# Minibinder replacements against an Ogr/Delta-type zinc finger protein

The target is the zinc finger Ogr/Delta-type domain-containing protein of *Desulfomonile tiedjei*.

Target sequence: MQMEKEQVCPYCGEKMDPIRTPELSSWGGEIHYVCFNDECTYYKNSWQVLDGQGIERTGYRCRVDPRGVYGPMAVWSSDALKNLKCAPPAPHATAK

Starting binder: NQEALNFFILYIPIQQMEHVTYEYLKAKKAKKKKRKKKYKKMKKEYLFYKKQFLRAYKKALKLVKTAKNKKEAKRILKKMERQLKIFKAIDN

Co-folded model of the target and the binder:
């Protein structure tokens, strides 16, 4: 199930992109999949949700970890963390 | 569940601060003629979100005292205290 298929965003249906998470983060350099669709309603609505909680200039995108667990990825702009996009894990490498 | 929402709201500033810190450190290391403007911008972002993170930390201290799931509340606080040590390392 994990990594068998392309990951799609459950909120907008668009393809999710792999990123290599920062080593300083709690995710410790893992590859996670993220919905970078700026028109995703989960993403667009997140800015208002967080502003209502006193968390300013912050939004979040849909993310799935290597274990298949969904969660948010906090961002500070539409461009935040797009520079972390990477190649997906190579599935044929695990066959060896 | 209100407690799960409260924890979610605390995880967001943690994630953001970790990622903003990463980008700031990258910009600081790569400081060259061409990238001076990016460094100044990222430093401003770092300082802004650091203040926001510190407000979230004060909330977390209160929530630990009243949380039903003490283990998760303490885990959140431990993550925040790790970031506080990172601030000290960066700011010196």
């Amino acid at each position: 199930m994990q990594m068998e298929k392309e990951q799609v965003c459950p909120y907008c249906g668009e393809k999710m992109d792999p990123i290599r998470t920062p080593e300083l983060s709690s995710w410790g350099g893992e590859i996670h999949y993220v919905c970078f669709n700026d028109e995703c309603t989960y993403y667009k609505n997140s800015w208002q949700v967080l502003d209502g909680q006193g968390i300013e200039r912050t939004g979040y995108r849909c993310r799935v970890d290597p274990r298949g667990v969904y969660g948010p990825m906090a961002v500070w702009s539409s461009d935040a963390l797009k520079n972390l996009k990477c190649a997906p894990p190579a599935p044929h490498a695990t066959a060896k | 569940n209100q407690e799960a929402l409260n924890f979610f709201i605390l995880y967001i500033p943690i994630q953001q601060m970790e990622h903003v810190t990463y980008e700031y450190l990258k910009a600081k290391k790569a400081k060259k003629k061409k990238r001076k403007k990016k460094y100044k911008k990222m430093k401003k972002e770092y300082l802004f979100y650091k203040k926001q993170f510190l407000r979230a930390y004060k909330k977390a201290l209160k929530l630990v005292k009243t949380a039903k799931n003490k283990k998760e509340a303490k885990r959140i606080l431990k993550k925040m205290e790790r970031q506080l040590k990172i601030f000290k390392a960066i700011d010196n």

All structures and outcomes here are computed predictions, with nothing measured experimentally.

## The first helix and its neighbors

The I9L+L25I candidate's predicted affinity rises above the starting design's, making it the incumbent. Binder Leu9 lies against target Gln53 and Ile55, as isoleucine did, and position 25 still only grazes target Leu24. Binder Tyr22 loses target Leu84. These contacts do not explain the gain.

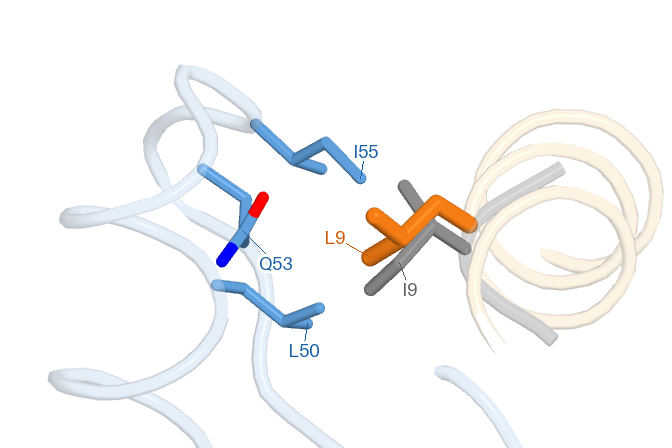
I9L beside target Leu50, Gln53 and Ile55, with the old side chain gray, the new one orange and target residues blue. Here and below, any dashes link polar atoms that lie close in one sampled model; the text counts only contacts that most of the models share.

Relative to the incumbent, E18T+R82S is predicted to disfavor complex formation and is dropped. Binder Glu18 rests on target Ser25 and Ser26, hydrogen-bonding to the latter's side chain and backbone, while binder Arg82 bonds to the target Leu24 backbone. Neither replacement holds a lasting contact, plausibly because both are too short to reach this loop.

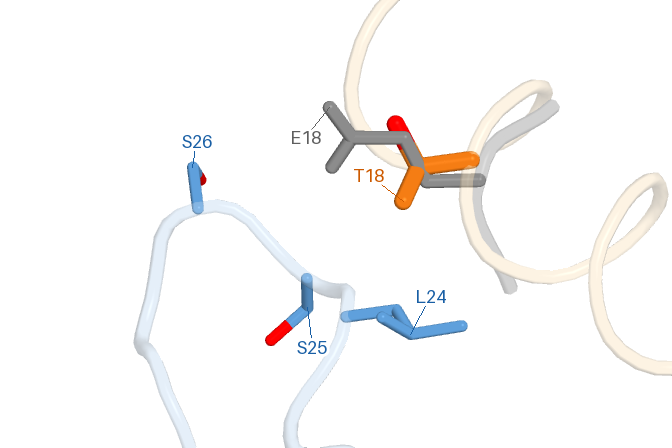
E18T beside target Leu24, Ser25 and Ser26.

M42S appears inconsequential for modelled binding and is not kept. Binder Met42 only brushes target Trp76, and serine loses that touch. The salt bridge from binder Glu45 to target Arg57 also disappears, suggesting that neither contact contributes much.

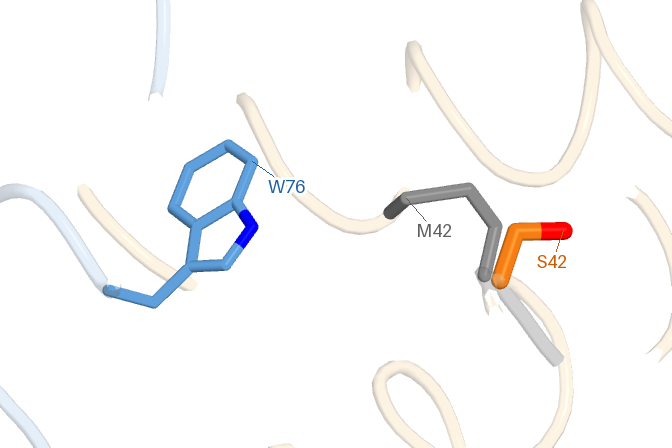
M42S near target Trp76.

## The target's Tyr60–Pro72 patch and Ile55–Arg57 loop

The F8L+Q52N change greatly decreases the binder's computed affinity, so the incumbent stands. Binder Leu8 keeps phenylalanine's contacts with target Tyr60 and Pro72. Binder Asn52, a methylene shorter than glutamine, gives up both the packing on target Ile55 and the hydrogen bond to the target Glu56 backbone. Binder His19 also loses target Pro22 and Trp27. Lost reach at position 52 is a plausible cause, though it is not tested alone.

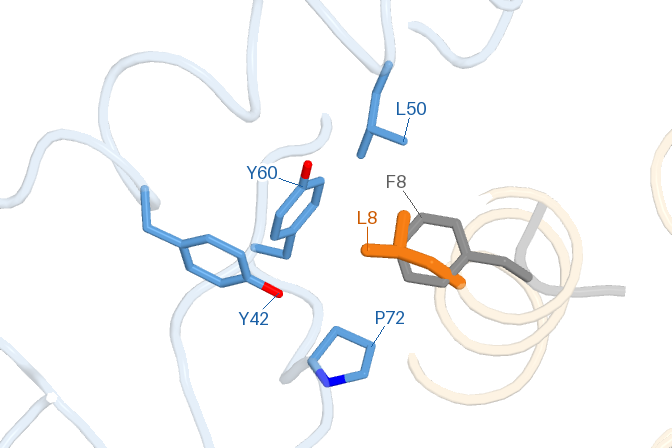
F8L among target Tyr42, Leu50, Tyr60 and Pro72.

The F8L+F48L candidate's expected affinity stays about level with the incumbent, which remains. Binder Leu8 again meets target Tyr60 and Pro72, while binder Leu48 loses the ring's packing against target Glu56 and Arg57. That ring seems dispensable, although new contacts, such as binder Tyr11 on target Pro72, may compensate. The result adds to the suspicion on Q52N.

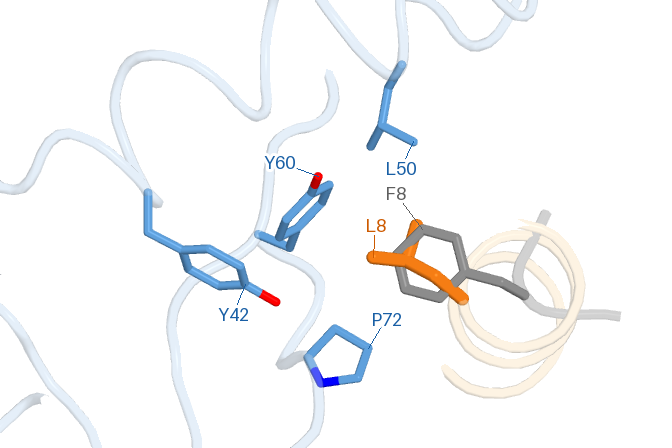
F8L with target Tyr42, Leu50, Tyr60 and Pro72.

Against the incumbent, Q15I+Q52R is predicted to strongly disfavor complex formation and is discarded. Binder Gln15 normally leans on target Trp27 and hydrogen-bonds to the backbone of target Pro72 and Ala74, bonds an isoleucine side chain cannot make. Arginine adds length and charge where binder Gln52 meets target Ile55 and Glu56. The candidate cannot be placed reliably on the target, so either explanation is conjecture.

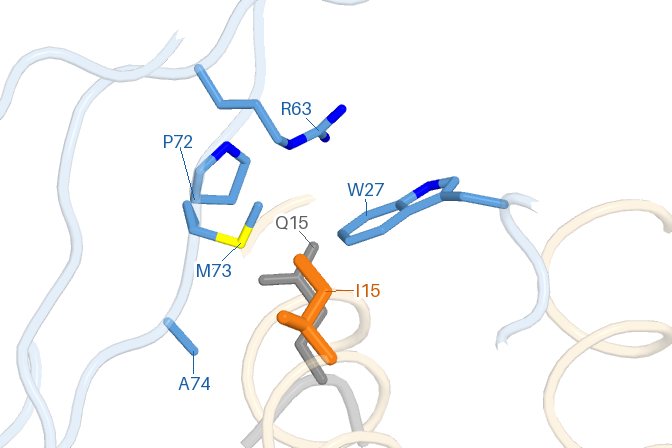
Q15I near target Trp27, Arg63, Pro72, Met73 and Ala74.

F8L+F48Y appears neutral for predicted binding and is not adopted. Binder Tyr48 stays against target Arg57 and, now bearing a hydroxyl, hydrogen-bonds to target Glu56. Binder Leu8 has no persistent contact this time. The two effects may cancel, or both may be small.

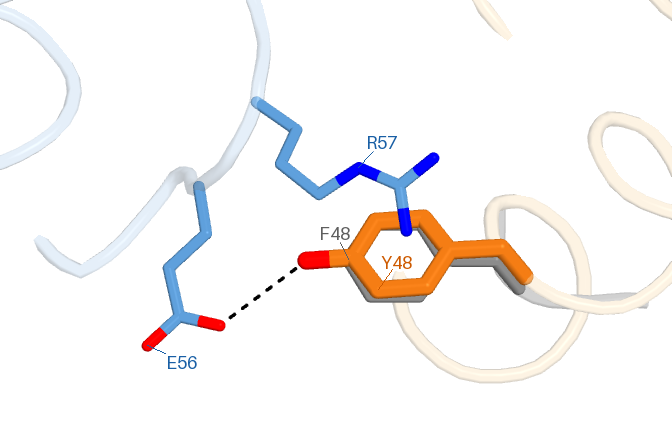
F48Y beside target Glu56 and Arg57.

The F8L+M42I change decreases modelled affinity and is set aside. Binder Leu8 retains target Pro72 but not Tyr60, and binder Ile42 loses methionine's light touch on target Trp76. Binder Gln16 parts from target Ala74, and the binder Glu45 salt bridge breaks. Similar losses occur in neutral candidates, so the contacts leave this decline unexplained.

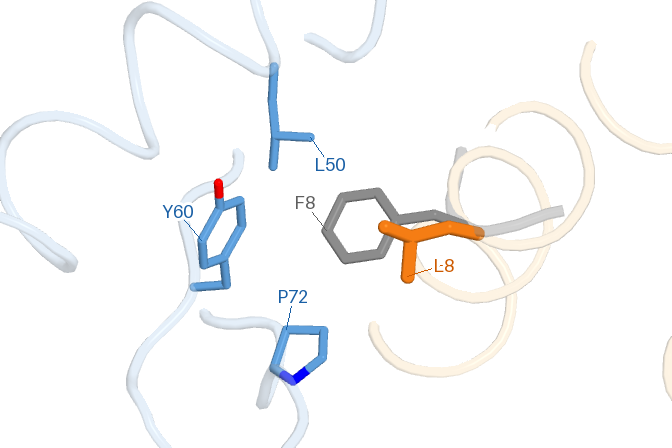
F8L beside target Leu50, Tyr60 and Pro72.

## Around target Thr58, Trp76 and Ser26

The Q16K+K79Y candidate's predicted affinity sinks far below the incumbent's, and the pair is rejected. Binder Gln16 fits against target Ala74, Val75 and Trp76, hydrogen-bonding to target Thr58 and the Val75 backbone. Lysine keeps only the Trp76 contact. Binder Tyr79 trades a hydrogen bond to target Ser26 for packing, and binder His19 loses target Trp27. Enclosing a charge at position 16 may be costly, but either replacement could contribute.

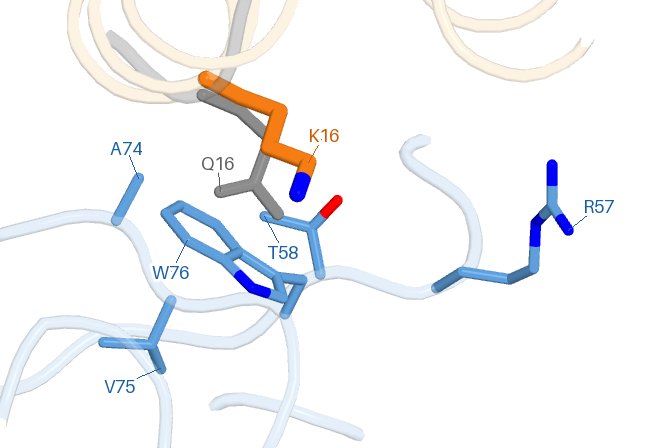
Q16K among target Arg57, Thr58, Ala74, Val75 and Trp76.

Relative to the incumbent, Q16A is predicted to favor complex formation and is carried forward. Binder Ala16 only skims target Thr58, Ala74 and Trp76, while binder Tyr22 regains target Leu84. Glutamine's hydrogen bonds thus seem unnecessary, and their loss is an unlikely explanation for the lysine result. Alanine favors helices and has no polar side chain to strip of water, which may suit this close approach.

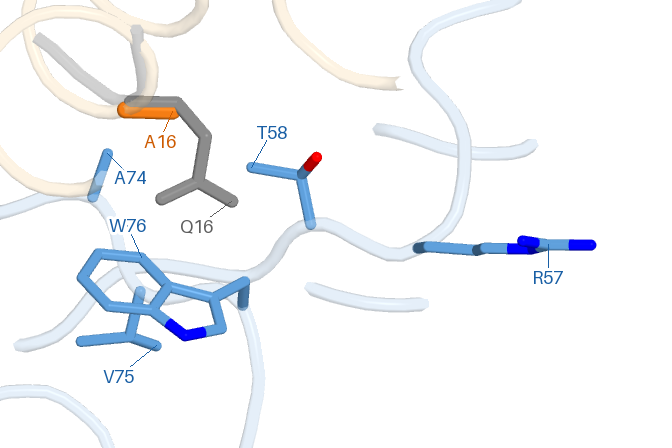
Q16A among target Arg57, Thr58, Ala74, Val75 and Trp76.

L9T+E18Y appears detrimental to computed binding and is dropped. Binder Thr9 keeps target Gln53 and Ile55. Binder Tyr18 reaches target Pro22 and bonds to the target Ser25 backbone, but the hydrogen bonds from binder positions 18 and 79 to target Ser26 vanish. As with E18T+R82S, a weaker hold on that serine may be responsible, though threonine's poorer helix propensity could also matter.

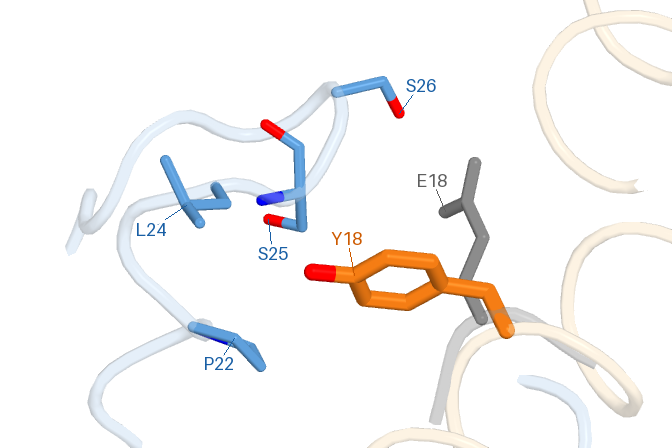
E18Y beside target Pro22, Leu24, Ser25 and Ser26.

## From target Gln53 and Ile55 across to Asn83

The P13Q+Y49H change increases predicted affinity, and this candidate becomes the incumbent. Binder Gln13 touches target Ile55 as proline did. Binder His49 preserves tyrosine's packing on target Arg57 and Trp76 and its bond to the Arg57 backbone. Binder His19 gains a bond to the target Ala74 backbone, and binder Met42 and Glu45 settle onto target Trp76, though binder Gln52 loses its bond to target Thr58. Removing a mid-helix proline may relieve strain, or the smaller ring may fit better; the pair shares the credit.

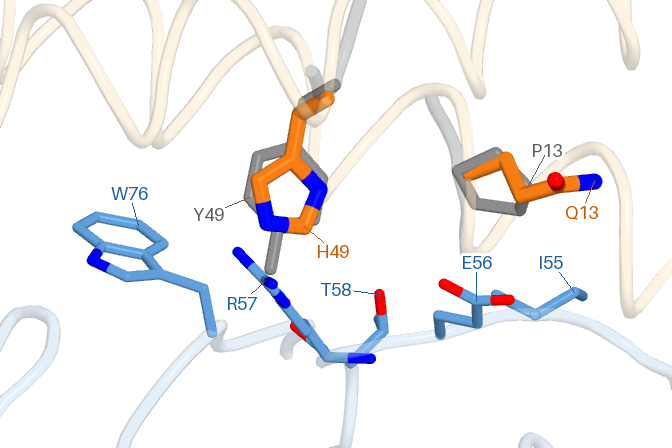
Y49H and P13Q with target Ile55, Glu56, Arg57, Thr58 and Trp76.

The L9I candidate's modelled affinity stays roughly level with the incumbent's, so leucine remains. Both isomers cover target Gln53 and Ile55, suggesting little preference for where the side chain branches. This cautions against crediting the earlier I9L+L25I gain to leucine alone.

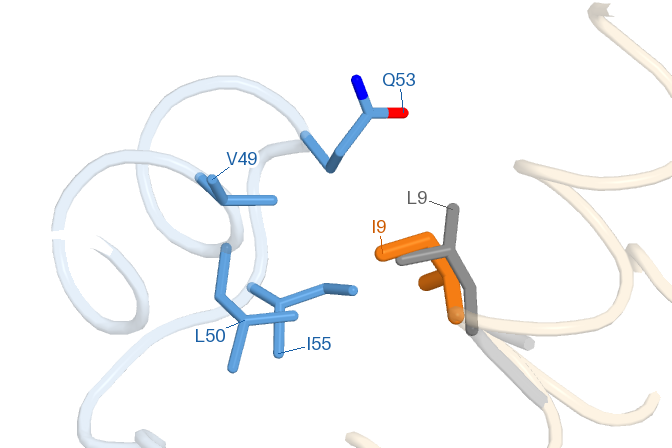
L9I near target Val49, Leu50, Gln53 and Ile55.

Compared with the incumbent, V20W+H49R is expected to strongly disfavor complex formation and is rejected. Binder Trp20 meets target Trp76, as valine did. Binder Arg49 hydrogen-bonds along target Glu56 to Thr58, but leaves Trp76 and puts its positive charge near target Arg57. Binder Gln15 and His19 both lose target Trp27. Charge repulsion, tryptophan's bulk or both may outweigh the added bonds.

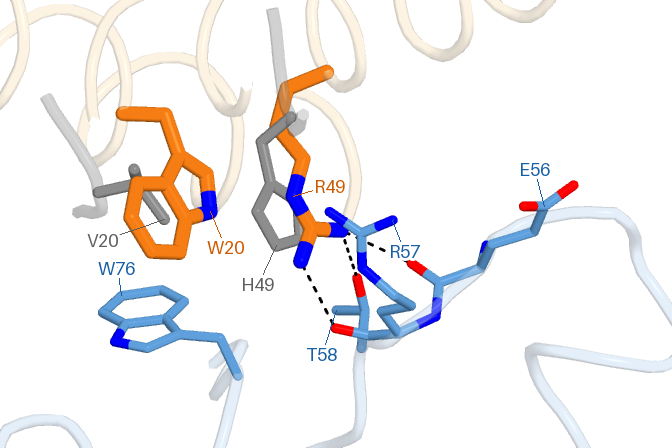
H49R and V20W with target Glu56, Arg57, Thr58 and Trp76.

F8N+E23L appears harmful to predicted binding and is not kept. The small, polar binder Asn8 abandons target Tyr60 and Pro72. Binder Leu23 stays on target Trp76 but cannot make glutamate's hydrogen bond to target Asn83. Binder His19 and His49 also lose their bonds to the target backbone, so the cost may be spread across several sites.

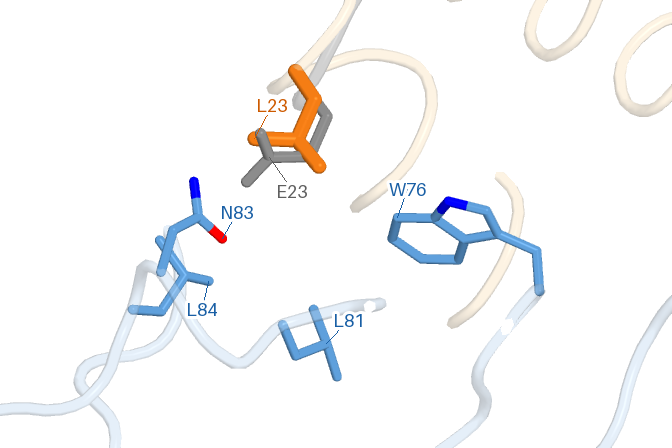
E23L among target Trp76, Leu81, Asn83 and Leu84.

The Q13V change leaves computed affinity essentially unaltered, and glutamine stays. Binder Val13 still contacts target Ile55, although binder His49 stops packing against target Arg57. Glutamine's amide therefore seems unimportant here.

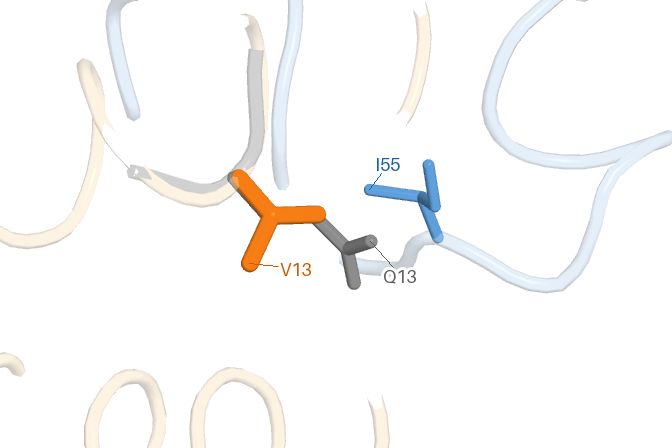
Q13V beside target Ile55.

The L5H candidate's predicted affinity is about level with the incumbent's, and it is not adopted. Leucine and histidine alike only graze target Gln53, so binder position 5 is probably too peripheral to matter much.

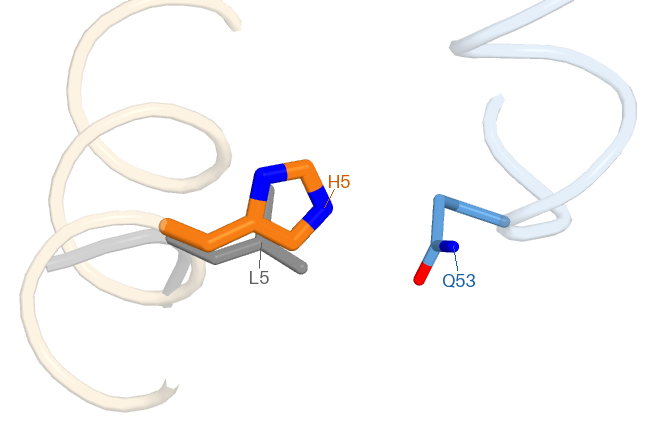
L5H near target Gln53.

## The whole interface

The best design carries I9L+P13Q+Q16A+L25I+Y49H. It has a confidently modelled interface and is predicted to bind far better than the start.

Final binder: NQEALNFFLLYIQIQAMEHVTYEYIKAKKAKKKKRKKKYKKMKKEYLFHKKQFLRAYKKALKLVKTAKNKKEAKRILKKMERQLKIFKAIDN

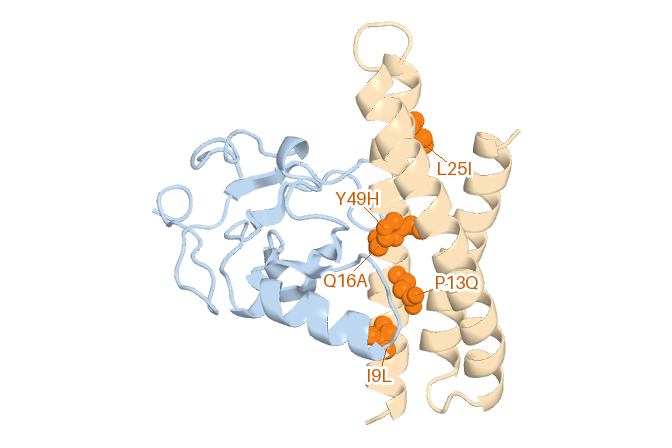
The final complex, with the target pale blue, the binder pale orange and side chains that differ from the start as orange spheres.

The predictions favor a first helix that lays nonpolar binder Phe8, Leu9 and Ile12 across target Leu50, Ile55, Tyr60 and Pro72. Leucine can be tolerated at binder position 8 and isoleucine at 9. Position 13 accepts glutamine or valine, and the one isolated gain comes from a small alanine at 16. Binder His19, Val20, Glu23 and His49 surround target Trp76.

They also favor polar side chains that reach the target's backbone: binder Gln15 to target Pro72 and Ala74, binder Glu18 to target Ser26, binder Gln52 to target Glu56, and binder Arg82 to target Leu24. On the evidence of paired replacements only, the binder changes to avoid are shortening or removing these hydrogen-bonding groups, placing positive charge at 16 or 49, adding bulk at 20, and making 8 polar while making 23 nonpolar.